# Mutational analysis of a nanobody against a RelE/ParE family toxin

The surface covered by the nanobody was largely helical, bordered by a strand and a loop, and it mixed hydrophobic side chains with charged ones, most of them basic. It belonged to a type II toxin-antitoxin system RelE/ParE family toxin from Bacteroidota.

Target sequence: MPVNVIYNKKFLKDLALLPSKQRIKVEKLVFQEIPAYEHLSEIKNLKKLQGYELYFRIRVGDYRIGLKIENQNLVFERILHRKDIYNLFP

Starting nanobody sequence: QVQLVESGGGLVQAGGSLRLSCTASGYTFRIIIMAWYRQAPGKERELVAAIMTYGFKLYADSVKGRFTISRDNTKNTVSLQMDSLKPEDTAVYYCNALARERDYGRVRDFWGQGTQVTVSS

Folding the sequences together gives this model.
């Protein structure tokens, strides 16, 4: 697992916009579950973005969590609706 | 508008403790996330701790086990208890609120003025 898990400001803004049910799900995933994993393979629904080496997304219902994984940093960058993520992220 | 007022900063010796407080006032917004950021000279502002919807807490790795974020709903106050302070914790600490406008669903970002924390060796 990457040594550092980082949550940028835009990610926190996106999180605050989520409906409360989805916000709770995402909070548990990104603040509790993922930081406790030993390997990236434990992250369900993680996929690399086509055309990008360091950018990934995680599916949570209708939403997608955009992240960058580089060196030993896992950076949570965005949470967008599935219709928007491929146009707006990275 | 949400106004945020920090207090509790100061000078303390390494190994000591400080408690920062931030009180929110004058607002028509619902506060969703409260956080503490810090900025040392020549460095970017960084997240220190946040308290989420339903009370989930987040800490930067550099402060885990030493800092505790808490919220007092009766006083609209968020606090940061800082124990085992190190010279590396020297920075201006900023209170931050992400708050939603009631009728529009927009989230606005509000900042306090900052409070200086200086940890001497």
């Amino acid at each position: 697992m990457p040594v550092n898990v980082i949550y940028n400001k835009k990610f926190l803004k996106d999180l605050a916009l989520l409906p409360s049910k989805q916000r709770i799900k995402v909070e548990k995933l990104v603040f509790q579950e993922i930081p406790a994993y030993e390997h990236l393979s434990e992250i369900k629904n993680l996929k690399k973005l086509q055309g990008y080496e360091l950018y990934f997304r995680i599916r949570v219902g209708d939403y997608r969590i955009g992240l960058k994984i580089e060196n030993q940093n896992l950076v949570f960058e965005r949470i967008l609706h599935r219709k928007d993520i491929y146009n707006l992220f990275p | 508008q949400v106004q945020l007022v920090e207090s509790g900063g100061g000078l303390v010796q390494a190994g000591g403790s400080l408690r920062l407080s931030c009180t929110a006032s004058g607002y028509t917004f619902r506060i969703i996330i409260m956080a503490w950021y810090r900025q040392a000279p020549g460095k970017e502002r960084e997240l220190v701790a946040a308290i989420m919807t339903y009370g989930f807490k987040l800490y930067a790795d550099s402060v885990k086990g030493r800092f505790t974020i808490s919220r007092d709903n009766t006083k609209n106050t968020v606090s940061l208890q800082m124990d085992s302070l190190k010279p590396e914790d020297t920075a201006v600490y900023y209170c931050n609120a992400l708050a939603r406008e009631r009728d529009y669903g927009r989230v606005r970002d509000f900042w306090g003025q900052g409070t200086q924390v200086t940890v001497s060796s």

All structures and outcomes here were computed, and no affinity was measured. Numbering is sequential along each chain and follows no antibody scheme. Each variant was built on and compared with the reference, the best design up to that point. Mutations always refer to the nanobody.

## R100I

Arg100 in CDR3 hydrogen-bonded to the backbone of target Ala16 and Leu17, close to the like-charged Arg23. Introducing R100I brought a decline in predicted binding. No reliable pose emerged, but an isoleucine side chain cannot donate hydrogen bonds, which probably outweighed any relief from repulsion.

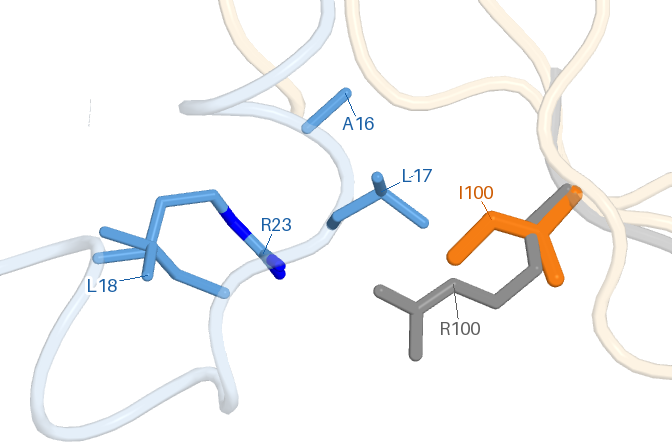
R100I overlaid on the reference pose near Ala16, Leu17 and Arg23, with the old side chain gray, the new one orange and target residues blue. Throughout, dashed lines are the polar contacts of just the one model drawn; a bond that most other predictions lack is treated as absent in the text.

## L58R

Leu58 in CDR2 rested against target Tyr7 and Phe31. The L58R interface was predicted to bind far worse. Its geometry was uncertain, although a long, charged side chain plausibly suited this aromatic patch poorly.

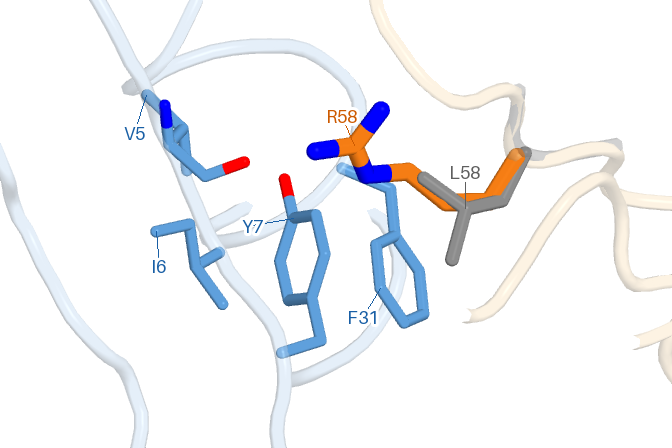
L58R overlaid on the reference pose beside target Tyr7 and Phe31.

## D109W

Asp109 in CDR3 formed salt bridges with target Lys9 and Lys13. The nanobody carrying D109W greatly underperformed the reference in modelled binding and could not be placed reliably. Tryptophan presumably left both lysines without their counter-charge.

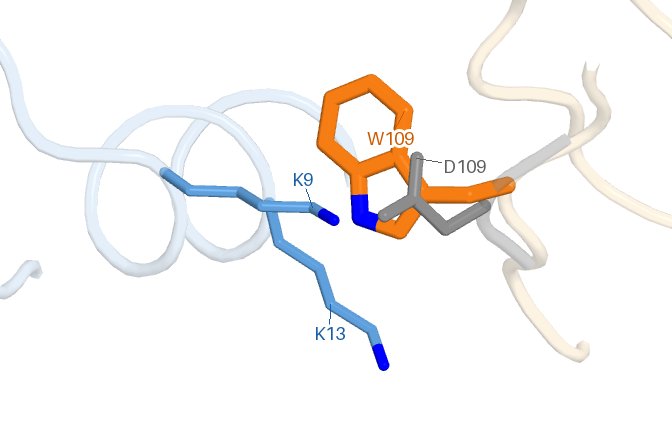
D109W with target Lys9 and Lys13.

## I32D + F56H

Ile32 in CDR1 contacted target Ala16 and Arg23, while Phe56 in CDR2 grazed Glu27, Phe31 and Gln32. This variant's predicted binding fell far below that of the reference. No dependable pose was found, and either of the more polar replacements could have been responsible.

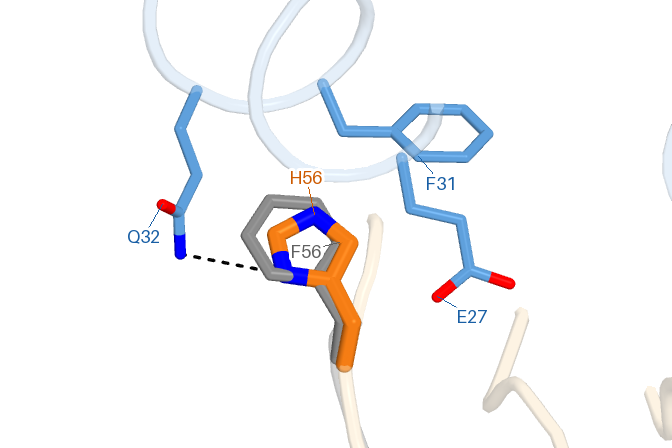
F56H with target Glu27, Phe31 and Gln32.

## I32V + Y54S + L58F + D109I

These mutations altered Ile32, the aromatic contacts of Leu58, the salt bridges of Asp109, and Tyr54 in CDR2, which lay against target Ile24. With all four installed, the nanobody was expected to be a much inferior binder. Its placement was unresolved. Loss of the acid at 109 was a plausible cause, though not an isolated one.

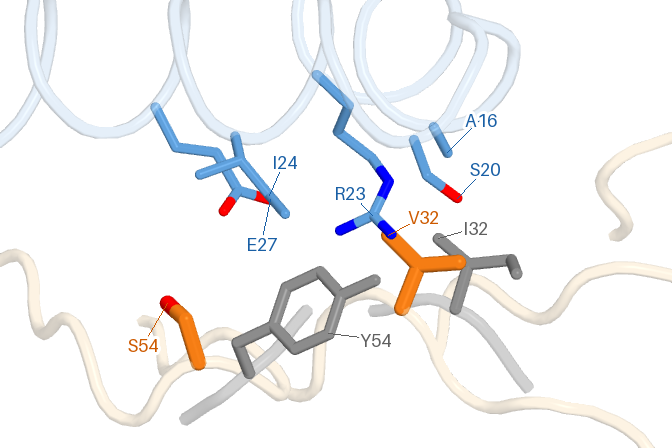
I32V and Y54S with target Ala16, Arg23, Ile24 and Glu27.

## Y54S

Here only Tyr54, the neighbor of target Ile24, was replaced. Y54S improved predicted binding and became the reference. Ser54 hydrogen-bonded to target Glu27, suggesting that a small hydroxyl beside this acid was worth more than the ring's packing. The preceding combination had thus concealed a favorable mutation.

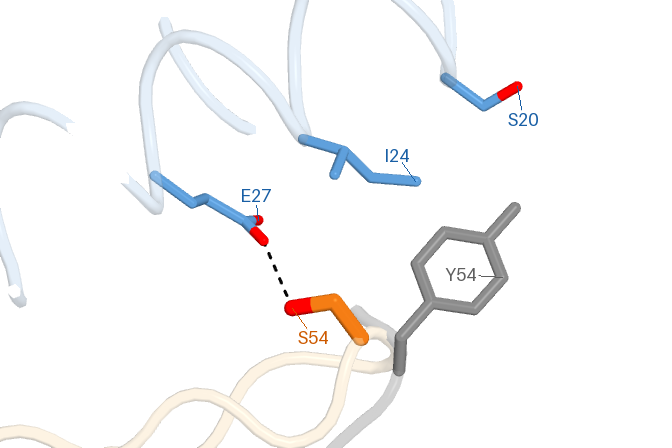
Y54S with target Ile24 and Glu27.

## R100T + D109G

Arg100 bonded to the backbone of target Leu17, and Asp109 paired with Lys9 and Lys13. For R100T + D109G, the interface was computed to bind far worse, with no trustworthy pose. Threonine was probably too short to replace arginine, and glycine offered no charge, but their effects could not be separated.

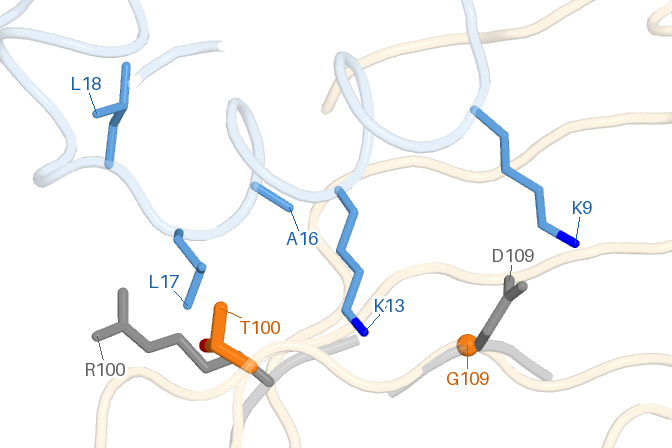
R100T and D109G with target Lys9, Lys13 and Leu17.

## V107Y

Val107 in CDR3 sat against target Ala16 and Leu17. The nanobody bearing V107Y fell well short of the reference in predicted binding. No clear arrangement was obtained; the ring may have been too large for a site that accommodated valine.

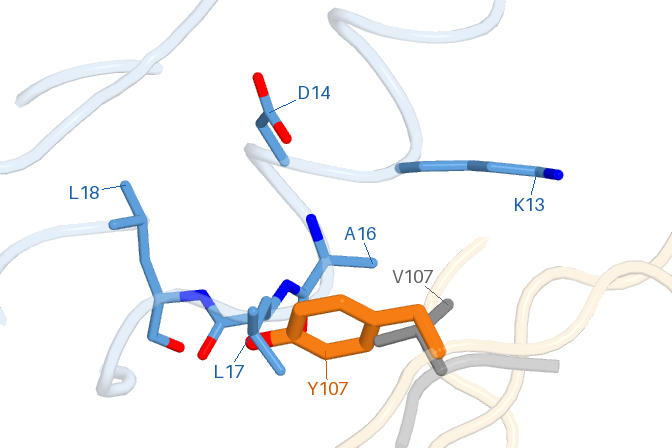
V107Y overlaid on the reference pose beside target Ala16 and Leu17.

## R30Y + F56A + L58G + N96S

Arg30 in CDR1 lay near target Arg23, Phe56 now contacted Glu27, Lys28 and Gln32, Leu58 met Tyr7 and Phe31, and Asn96 in CDR3 hydrogen-bonded to Lys9. The variant's modelled binding trailed the reference.

Ser96 kept the hydrogen bond and Tyr30 made no stable contact. Ala56 retained only Glu27, and Gly58 merely brushed Phe31. Reduced CDR2 packing probably cost more than was recovered by new contacts from nanobody Leu47 and Asp61 to target Tyr7 and the Val5 backbone, respectively.

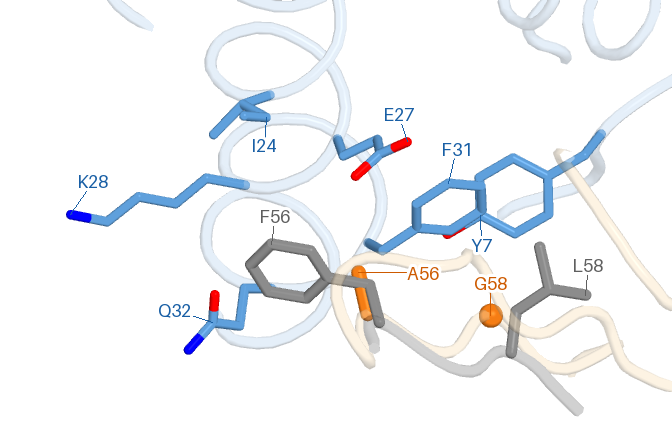
F56A and L58G with target Tyr7, Glu27, Lys28, Phe31 and Gln32.

## M52H + N96F + L98Q + R100M

Met52 in CDR2 contacted target Glu27 and Phe31, and Leu98 in CDR3 contacted Leu12 and Lys13. Asn96 and Arg100 bonded to Lys9 and the Leu17 backbone, respectively. With these four replaced, the nanobody was predicted to be far inferior, and its pose was indeterminate. Two nonpolar contacts had become polar and two hydrogen-bonding side chains nonpolar, so no single cause could be assigned.

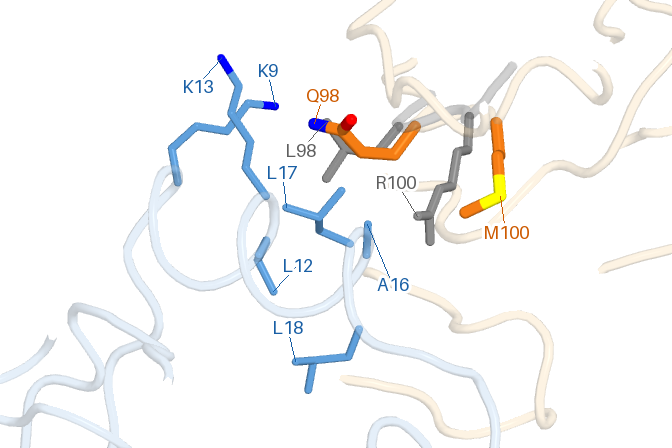
R100M and L98Q overlaid on the reference pose near target Leu12, Lys13 and Leu17.

## R100K + D109E

Arg100 engaged the backbone of target Leu17, while Asp109 bridged Lys9 and Lys13. Introducing R100K + D109E raised predicted binding, and both mutations were carried forward.

Lys100 hydrogen-bonded to the backbone of target Ala16, Leu17 and Leu18 despite the nearby Arg23, and Glu109 preserved both salt bridges. The lysine amine may have suited the carbonyls exposed at the helix end, although neither mutation was tested alone.

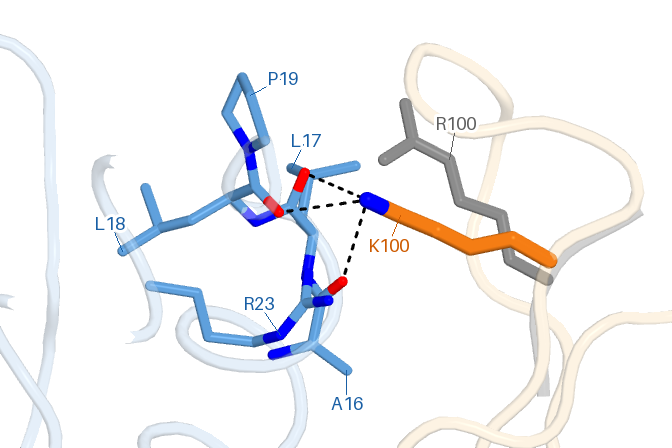
R100K with target Ala16, Leu17, Leu18 and Arg23.

## S54Y + L58W + D103F + E109Q

Ser54 bonded to target Glu27, Leu58 touched Tyr7 and Phe31, Asp103 in CDR3 bonded to the Ser20 backbone, and Glu109 paired with Lys9 and Lys13. The mutated interface was expected to bind much worse and lacked a credible pose. Reversing Y54S and neutralizing position 109 were both likely liabilities, and the bulk at 58 and 103 may have added to them.

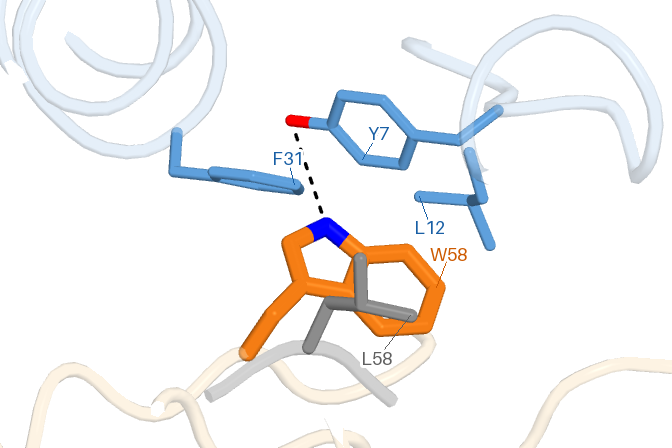
L58W with target Tyr7, Leu12 and Phe31.

## F56L

Phe56 spanned target Glu27, Lys28, Phe31 and Gln32. The nanobody carrying F56L underperformed the reference in predicted binding. Leu56 lost Phe31 while keeping the other contacts, and nanobody Ile33 gained target Leu15. A broad aromatic ring apparently covered this helical surface better.

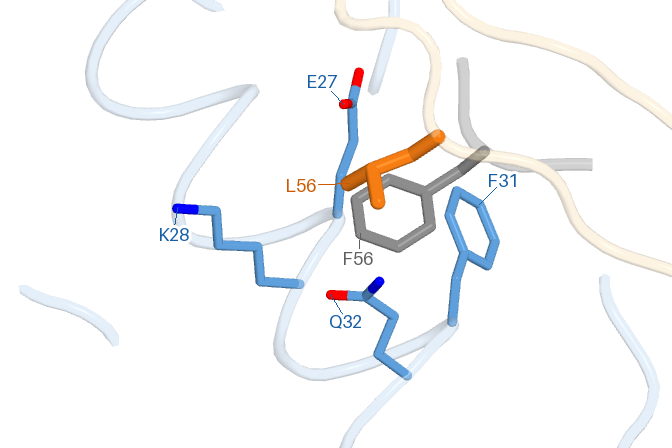
F56L with target Glu27, Lys28, Phe31 and Gln32.

## R30D + I33V + K100W + D103K

Arg30 had no persistent partner, Ile33 in CDR1 touched target Leu12, and Lys100 and Asp103 bonded to the target backbone at Ala16 to Leu18 and at Ser20, respectively. The variant's computed binding dropped far below the reference, and its pose remained undefined. Loss of the backbone bonds was a reasonable but unconfirmed explanation.

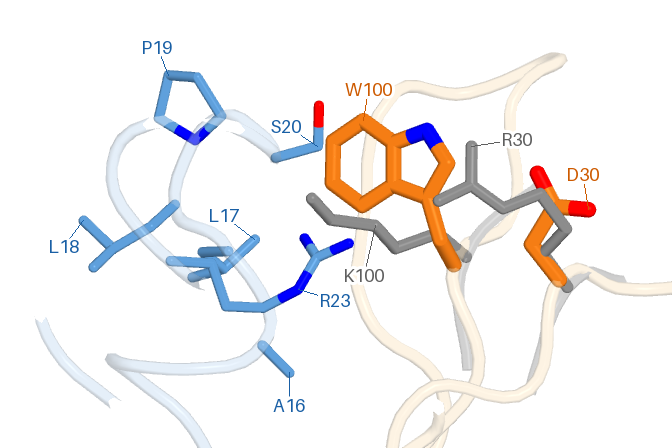
K100W and R30D with target Ala16, Leu17, Leu18 and Arg23.

## R30E + T53R + F56W + G105N

Arg30 and Thr53 (CDR2) had no lasting target contacts, Phe56 covered Glu27, Lys28, Phe31 and Gln32, and Gly105 in CDR3 skimmed Leu17. With these mutations installed, the nanobody was predicted to be a superior binder and became the reference.

Trp56 kept the partners of Phe56, Glu30 and Arg53 had none, and Asn105 still only skimmed Leu17. Glu109 gained packing against both target lysines, and contact with Ala16 passed from Leu98 and Lys100 to Ile33. The larger ring may have helped, but the contacts did not clearly explain the gain.

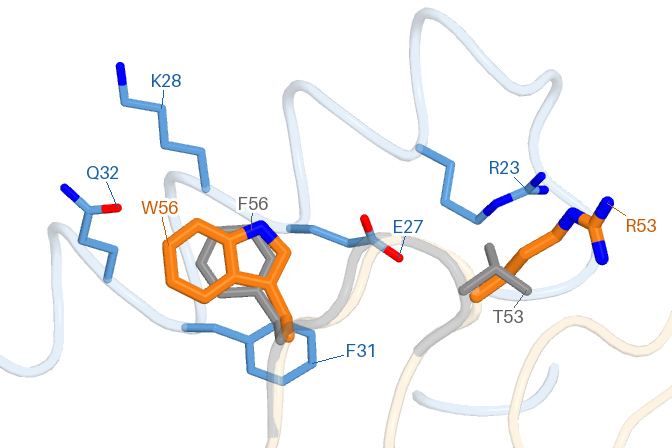
F56W and T53R with target Arg23, Glu27, Lys28, Phe31 and Gln32.

## I32V + I33V + L58I

Ile32 contacted target Ala16 and Arg23, Ile33 contacted Leu12 and Ala16, and Leu58 contacted Tyr7 and Phe31. Introducing these mutations improved predicted binding, and all three were retained.

Val32 kept its partners, Val33 loosened its contacts, and Ile58 additionally reached target Leu12. Nanobody Glu30 now formed a salt bridge with target Arg23. The trimmed CDR1 may have settled differently while Ile58 filled the hydrophobic patch more fully, but individual contributions were not resolved.

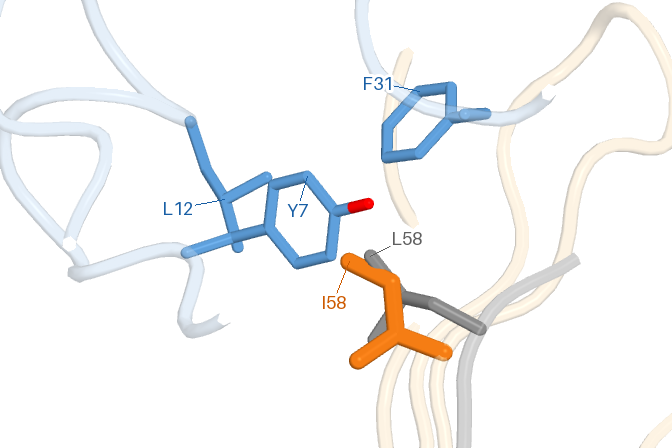
L58I with target Tyr7, Leu12 and Phe31.

## What the target favored

The best design overall carried R30E + I32V + I33V + T53R + Y54S + F56W + L58I + R100K + G105N + D109E. It was predicted to bind far better than the starting nanobody, with a confidently modelled interface.

Final nanobody sequence: QVQLVESGGGLVQAGGSLRLSCTASGYTFEIVVMAWYRQAPGKERELVAAIMRSGWKIYADSVKGRFTISRDNTKNTVSLQMDSLKPEDTAVYYCNALAKERDYNRVREFWGQGTQVTVSS

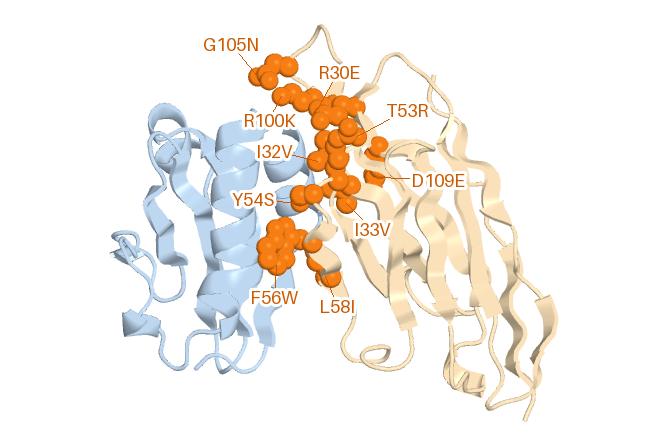
The final complex, with the target pale blue, the nanobody pale orange and side chains differing from the start as orange spheres.

The predictions favored an acid at nanobody position 109 for target Lys9 and Lys13, and a long, basic donor at 100 for the backbone around Leu17. Every variant lacking either scored below its reference. Serine at 54 suited target Glu27, and glutamate at 30 could pair with Arg23.

For packing, the models favored an aromatic ring at 56 near target Phe31, a medium aliphatic side chain at 58 against Tyr7, Leu12 and Phe31, and compact hydrophobic residues at 32 and 107 around Ala16. Met52 and Leu98 remained part of the interface but were never varied alone. Single mutations argued against arginine at 58, tyrosine at 107, leucine at 56, isoleucine at 100 and tryptophan at 109. Aromatic residues or glycine at 58 also appeared unfavorable, although that evidence came only from combinations.